Minibinder design against a Streptomyces barstar domain-containing protein

The target is a barstar (barnase inhibitor) domain-containing protein from Streptomyces.

Target sequence: MVIDRGFHEVSSADVPGILDEAARQGVPVFTLSTAGRTDKEAFFKAVRETLPLDPPLGTFRKVWDALSDSLWGGLDELKSPRVVIVWPDARPVAGAEGDFWIALDILRNVAESLAEVRYTGGRPTQVSVYVASASSGGDTALAEG

Starting binder sequence: MIIFVRVPGKNLVNIVRIPRPMPEVVLKEAKRIEVEEKMPGVYIVRFYDANGKELYEARRYEQ

Structure prediction before any mutation:
Amino acid sequence: MVIDRGFHEVSSADVPGILDEAARQGVPVFTLSTAGRTDKEAFFKAVRETLPLDPPLGTFRKVWDALSDSLWGGLDELKSPRVVIVWPDARPVAGAEGDFWIALDILRNVAESLAEVRYTGGRPTQVSVYVASASSGGDTALAEG
Amino acid sequence: MIIFVRVPGKNLVNIVRIPRPMPEVVLKEAKRIEVEEKMPGVYIVRFYDANGKELYEARRYEQ
Repeated sequence: MVIDRGFHEVSSADVPGILDEAARQGVPVFTLSTAGRTDKEAFFKAVRETLPLDPPLGTFRKVWDALSDSLWGGLDELKSPRVVIVWPDARPVAGAEGDFWIALDILRNVAESLAEVRYTGGRPTQVSVYVASASSGGDTALAEG
Repeated sequence: MIIFVRVPGKNLVNIVRIPRPMPEVVLKEAKRIEVEEKMPGVYIVRFYDANGKELYEARRYEQ
């Protein structure tokens, strides 16, 4: 298993291997969870609880542009050449598909922009984002046995 | 940095947040700013030089 920069859609079955590889390489890892129900509130809560933010986000107003900016700043301030973000339970809430697509675009764009020298003043961060959708045939006997 | 951008056809006055630091070449050379709706609620703001070369791309999200 290789940890690659950028945004990747993977199966839930790939997640343990990704986590093991990041740990073996000593790469900081952040795990998001929206409990299989991603709307704006759930994503903001998951980000506030698990990802580095600079400036911090309050709970009063949920502004997408502020979340995007704070996440970018927080990841940059880690001053780590590499970071892994895993979102193993990414699933939209019916009727909130727009929120889900915005959340994905934020993660994709942050990973792309932090990797570019021109955006970081010469100190890029190689961010790897892994998003898992429920793809393993629904009910799996492996989880029980 | 915050930049005010009007979105054609949407009658919007938008604030565009740009990752910091903003490359100095973009500030010096940008002559045209265009906004594209990538999908509902997601806007791409593109900065171009005098020759039409894209210098920079930023995101703006509808609240």

All structures and effects described here are predictions from a structural model, plausible but untested by experiment.

The first step puts lysine in place of the binder's Arg17 and glutamine in place of Tyr61, and predicted affinity is lower. In the starting design, Arg17 forms a salt bridge with target Asp69. Tyr61, on strand 5, lies against target Trp64, Asp65, Ile102, Asp105 and Ile106, hydrogen bonding to Asp105 and, through its backbone, to Asp65. The variant cannot be placed reliably, perhaps because glutamine cannot cover that largely hydrophobic patch.

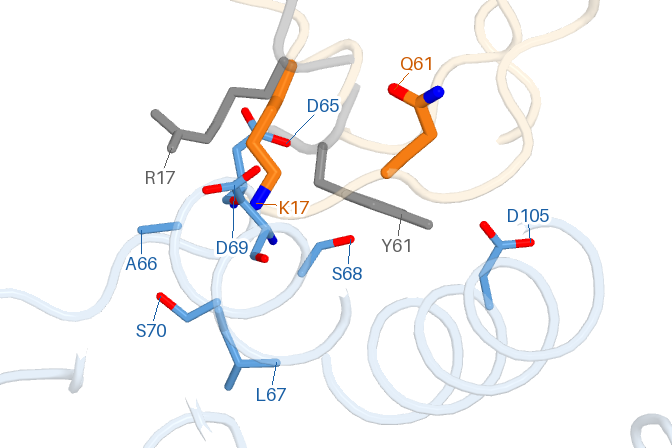
Gln61 and Lys17 laid onto the earlier pose near target Asp65, Asp69 and Asp105, with old side chains gray, new ones orange and target residues blue. Here and below, any dashes link polar atoms that lie close in one sampled model; a bond that most other predictions lack is treated as absent in the text.

Isoleucine in place of Val42, on binder strand 4, makes predicted affinity much higher. Valine only grazes target Ile102 and Asp105, whereas isoleucine rests against both, so the added carbon probably fills a small gap. The binder's Lys38 also no longer sits near the like-charged target Arg108. This becomes the best design so far.

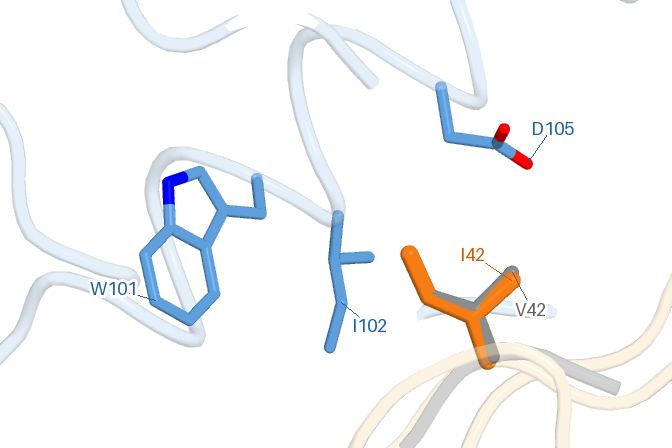
Isoleucine in place of Val42, beside target Trp101, Ile102 and Asp105.

With lysine in place of Arg17 and arginine in place of the binder's Gln63, predicted affinity is much lower. Arg17 now only brushes target Asp65, and lysine makes no lasting contact. Gln63 touches target Val63 and hydrogen bonds to the Trp64 backbone. Arginine trades these for contact with target Gly98 and Ile102 and a backbone hydrogen bond to Lys40. The trade may be a poor one, though Lys17 could share responsibility.

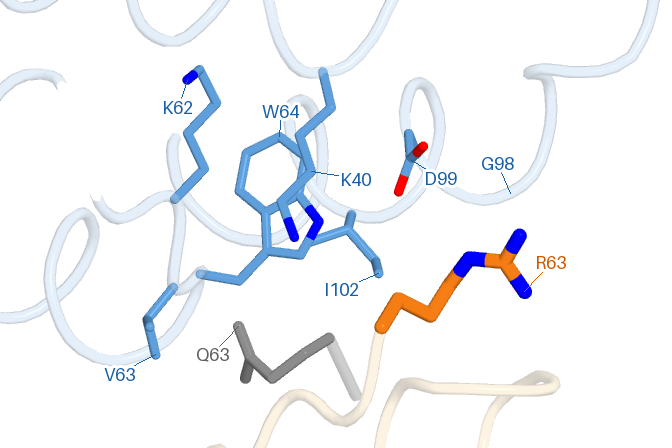
Arginine in place of Gln63, with target Lys40, Val63, Trp64, Gly98 and Ile102.

The next step, tyrosine in place of the binder's Glu62, also gives much lower predicted affinity. This loop glutamate lightly touches target Trp64 and Ile102, while tyrosine finds no regular partner. The binder repositions, and its Pro19 leaves target Asp65, Ser68 and Asp69. The glutamate's faint contacts do not explain so large a drop.

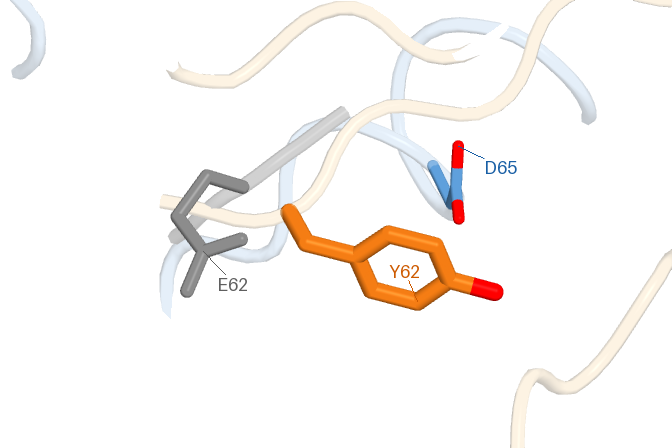
Tyrosine in place of Glu62, near target Asp65.

Leucine in place of Glu57, on binder strand 5, leaves predicted affinity lower. Glutamate has no consistent target contact, and leucine gains a backbone hydrogen bond to target Tyr119. The binder also moves, taking Pro19 from target Asp65, Ser68 and Asp69 to Trp72. The new bond apparently does not make up for the other effects of the substitution.

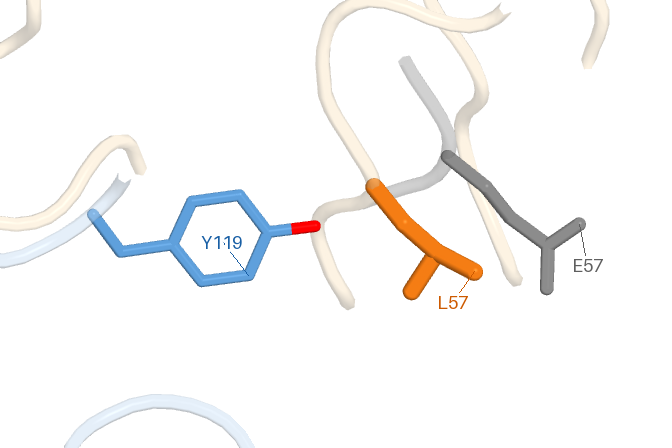
Leucine in place of Glu57, beside target Tyr119.

Predicted affinity is much lower with histidine in place of the binder's Tyr56 and glutamine in place of Tyr61. Tyr56 lies against target Tyr119, and Tyr61 covers the patch around Trp64 and Ile102. Without them, no dependable binding arrangement emerges. Gln61 is shared with the first step, which casts suspicion on it without isolating it.

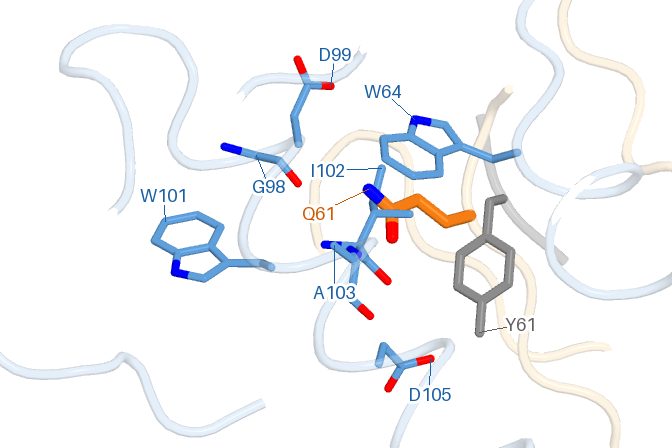
Glutamine in place of Tyr61, laid onto the earlier pose near target Trp64, Ile102 and Asp105.

Serine in place of the binder's Arg17, together with glutamine in place of Tyr56, leaves predicted affinity about the same. Serine hydrogen bonds to target Asp69, where arginine only skims Asp65, and glutamine keeps the contact with target Tyr119. The binder's Ile2 and Ile15 reach Asp65 as Pro19 leaves it. Neither original side chain seems essential in this combination, but the pair is not kept.

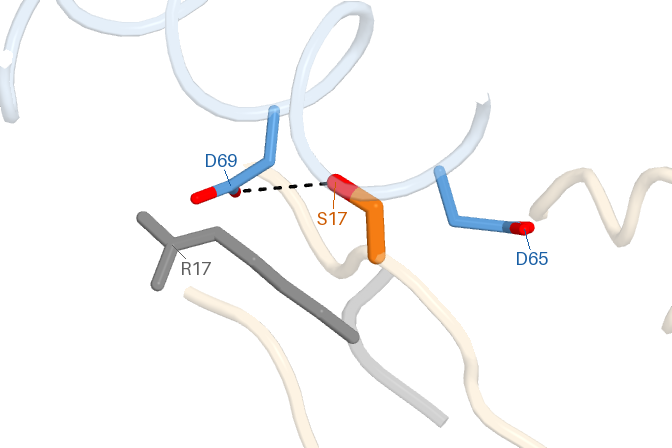
Serine in place of Arg17 near target Asp65 and Asp69, with the old binder laid onto the new pose.

When histidine in place of the binder's Pro23 accompanies leucine in place of Glu57, predicted affinity is higher. Pro23, in helix 1, touches target Tyr119. Histidine gives up that contact, but neighboring Met22 now meets target Arg118 and Tyr119, and Pro21 reaches Gly121. Leu57 again makes its backbone hydrogen bond to Tyr119. Since Leu57 alone is unfavorable, His23 appears to tip the balance, possibly by letting the helix settle differently. Both are carried forward.

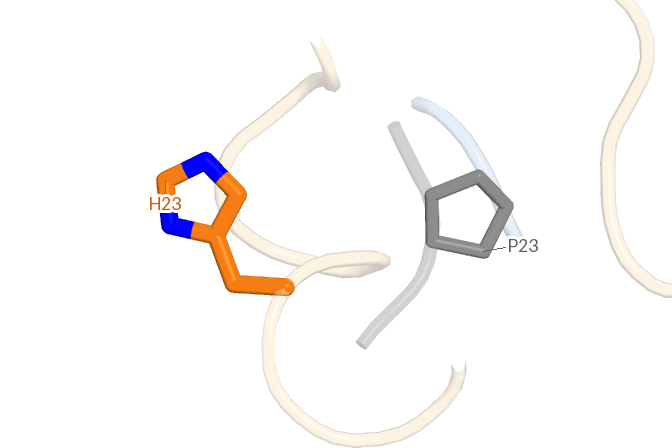
Histidine in place of Pro23, with the old binder laid onto the new pose and no target residue close enough to draw.

Tyrosine in place of the binder's Met22 results in lower predicted affinity. It keeps methionine's contacts with target Arg118 and Tyr119 and adds a hydrogen bond to Arg118. However, binder Pro21 loses Tyr119, and Arg59 loses its hydrogen bond to target Asn109 and its salt bridge with Glu112. The rigid ring may fit less easily than flexible methionine.

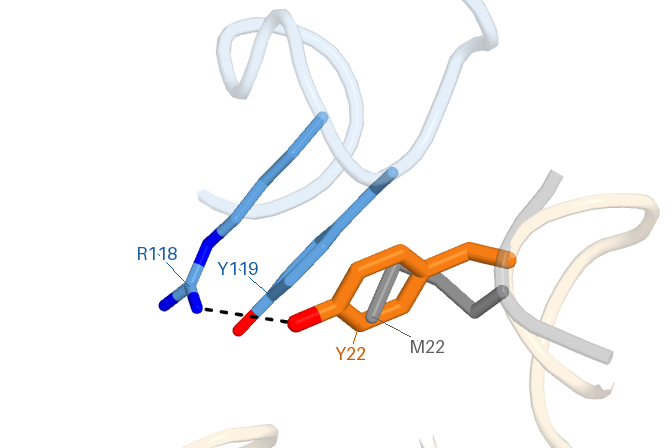
Tyrosine in place of Met22, beside target Arg118 and Tyr119.

A step with isoleucine in place of the binder's Lys38 and threonine in place of Tyr61 has much lower predicted affinity. Lys38, on strand 3, forms a salt bridge with target Asp105, which uncharged isoleucine cannot make. Threonine is likely too short to span Tyr61's patch. The variant's placement is uncertain, and either loss could be the cause.

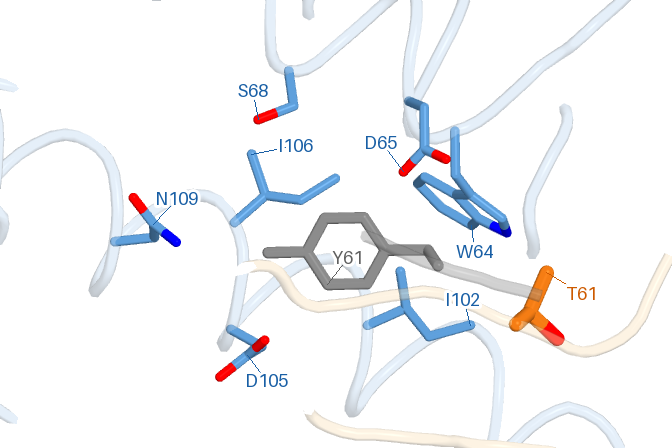
Threonine in place of Tyr61, with target Trp64, Asp65, Ile102, Asp105 and Ile106.

For lysine in place of the binder's Ile42 and glutamine in place of Arg59, predicted affinity is lower. Lys42 exchanges the contact with target Ile102 for one with Trp101 and forms a salt bridge with Asp105, while binder Lys38 loses its own. Gln59 keeps arginine's hydrogen bond to target Asn109 but lacks the charge for its salt bridges with Asp105 and Glu112. Both hydrophobic fit and charge pairing may suffer.

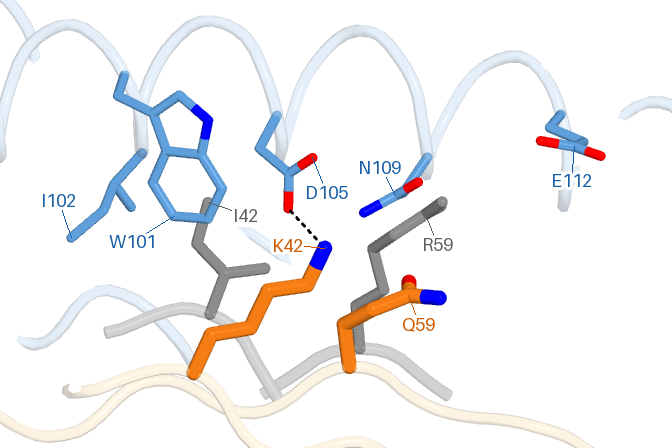
Gln59 and Lys42 in place of arginine and isoleucine, with target Trp101, Ile102, Asp105, Asn109 and Glu112.

Asparagine in place of the binder's Tyr61, made alone, gives much lower predicted affinity, and the model finds no convincing complex. This isolates position 61. A small polar amide probably cannot replace a ring that lies against target Trp64, Ile102 and Ile106 while reaching Asp105 for a hydrogen bond.

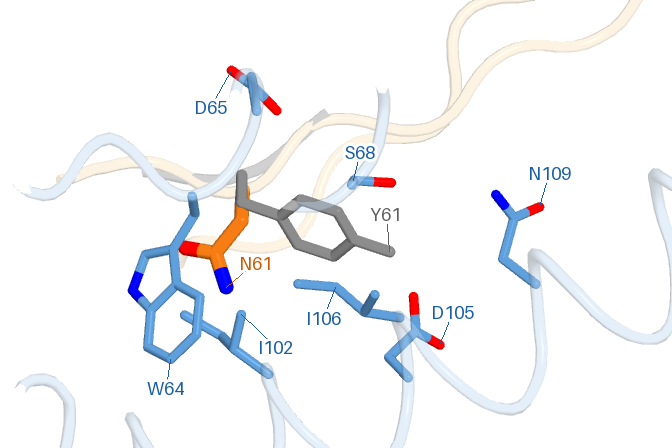
Asparagine in place of Tyr61, laid onto the earlier pose near target Trp64, Ile102, Asp105 and Ile106.

Predicted affinity is lower with valine back in place of the binder's Ile42 and histidine in place of Arg60. Valine still touches target Ile102 and Asp105 here, although it is the poorer choice in the earlier direct comparison. Arg60 forms salt bridges with target Asp65 and Asp69, whereas the shorter, mostly neutral histidine only hydrogen bonds to Asp65. Both substitutions may contribute.

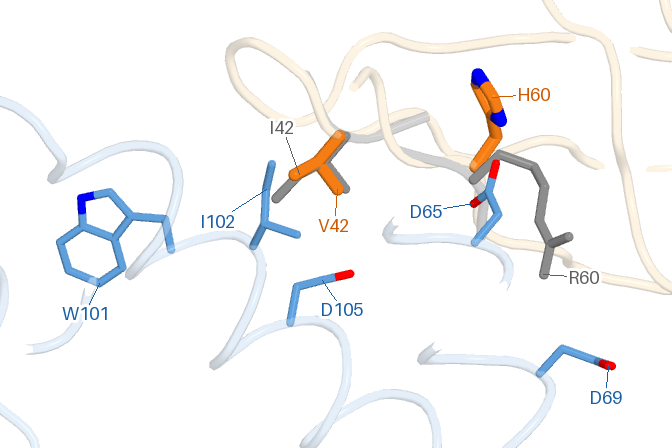
Val42 and His60 in place of isoleucine and arginine, with target Asp65, Asp69, Ile102 and Asp105.

Combining asparagine in place of the binder's Leu55 with alanine in place of Arg59 makes predicted affinity much lower, with no trustworthy placement. Leu55 hydrogen bonds to target Arg118 through its backbone, which asparagine could in principle also do. Alanine cannot supply Arg59's interactions with target Asp105, Asn109 and Glu112, making it the likelier, though unproven, cause.

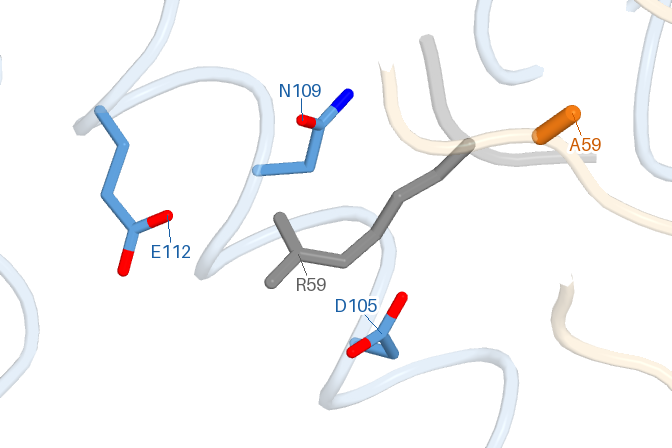
Alanine in place of Arg59, laid onto the earlier pose near target Asp105, Asn109 and Glu112.

Methionine in place of the binder's Leu55 and phenylalanine in place of Tyr61 likewise yield much lower predicted affinity. Both are conservative, yet the binder's position becomes uncertain. Phenylalanine keeps the ring but lacks the hydroxyl for hydrogen bonding to target Asp105, so the ring alone may not suffice. Met55 could also matter, perhaps by disturbing the backbone bond to target Arg118.

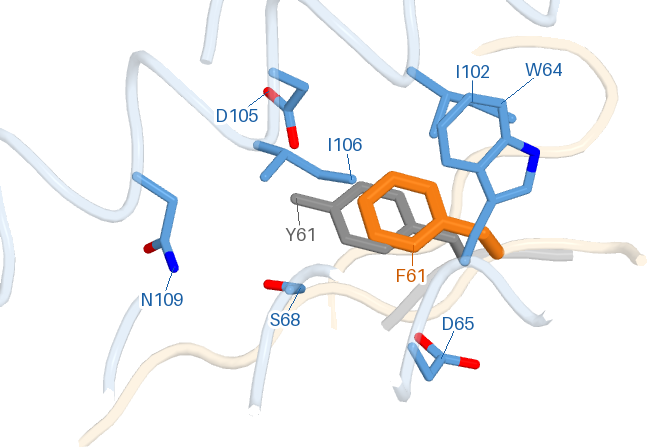
Phenylalanine in place of Tyr61, with target Trp64, Ile102, Asp105 and Ile106.

With leucine in place of Asn14 and valine in place of Ile18, both on binder strand 2, predicted affinity is much higher. Asn14 only grazes target Asp65, and Leu14, Ile18 and Val18 make no persistent target contact. Binder Arg59 and Gln63 even lose hydrogen bonds to target Asn109 and Asp65, respectively. The contacts do not explain the gain, which may arise within the binder's own fold. This becomes the best design so far.

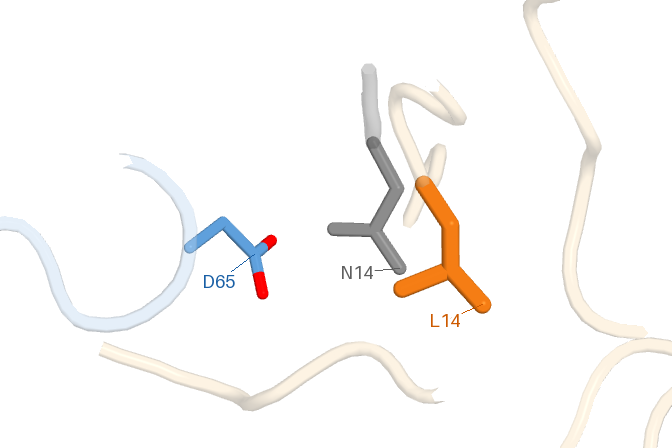
Leucine in place of Asn14, near target Asp65.

Isoleucine in place of the binder's Tyr56, with tyrosine in place of Arg60, gives much lower predicted affinity. Ile56 keeps target Tyr119 and adds Asn109, Glu112 and Ser113, but Tyr60 only brushes Asp65, without arginine's salt bridges to Asp65 and Asp69. The binder reorients, pulling Pro19 off target Trp72 and Pro21 off Thr120 and Gly121. The lost charge is a plausible cause, though it is not isolated.

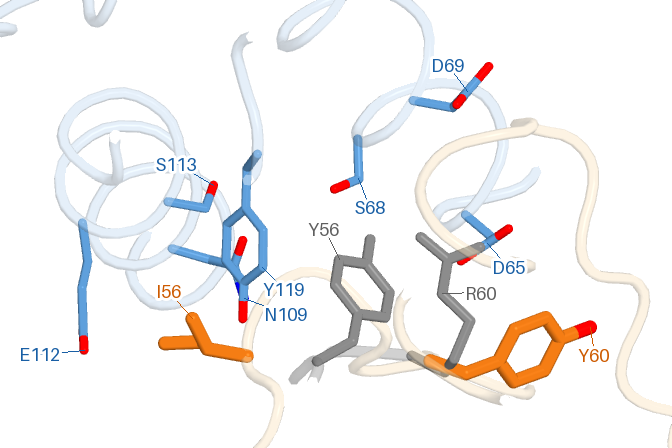
Tyr60 and Ile56 in place of arginine and tyrosine, with target Asp65, Asp69, Asn109, Glu112 and Tyr119.

The best design overall carries Leu14, Val18, His23, Ile42 and Leu57. Its predicted affinity is much higher than that of the starting design, and its interface is modelled with confidence.

Final binder sequence: MIIFVRVPGKNLVLIVRVPRPMHEVVLKEAKRIEVEEKMPGIYIVRFYDANGKELYLARRYEQ

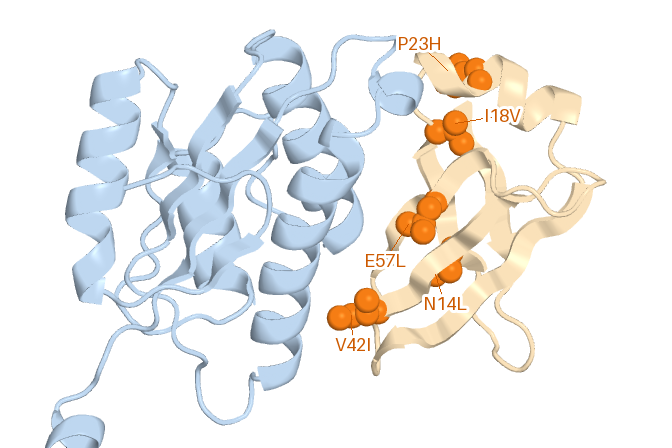
The whole final complex, with the target pale blue, the binder pale orange and side chains that differ from the start as orange spheres.

The predictions favor a binder that presents strand 5 to the target's helices, with tyrosine at position 61 covering target Trp64, Ile102 and Ile106 and hydrogen bonding to Asp105. Beside it, they favor isoleucine at binder position 42 against target Ile102. The surrounding acidic surface appears to suit long, positive side chains: binder Arg59 for Asp105 and Glu112, Arg60 for Asp65 and Asp69, and Lys38 for Asp105. These are only tested in paired substitutions, so their individual weights are uncertain.

At one edge, the favored design holds target Arg118 and Tyr119 through backbone hydrogen bonds from binder Leu55 and Leu57, with Met22, Pro21 and Tyr56 alongside, and Leu57 is favored only with His23. Elsewhere, binder Pro19 meets target Trp72, Met39 meets Trp101, and Gln63 bonds to the Trp64 backbone. Leu14 and Val18 are favored together despite lacking direct contacts. The predictions argue against replacing Tyr61, removing the charge at binder positions 59 or 60, and putting tyrosine at 22 or 62. An added hydrogen bond is no assurance of higher predicted affinity when neighboring contacts are lost with it.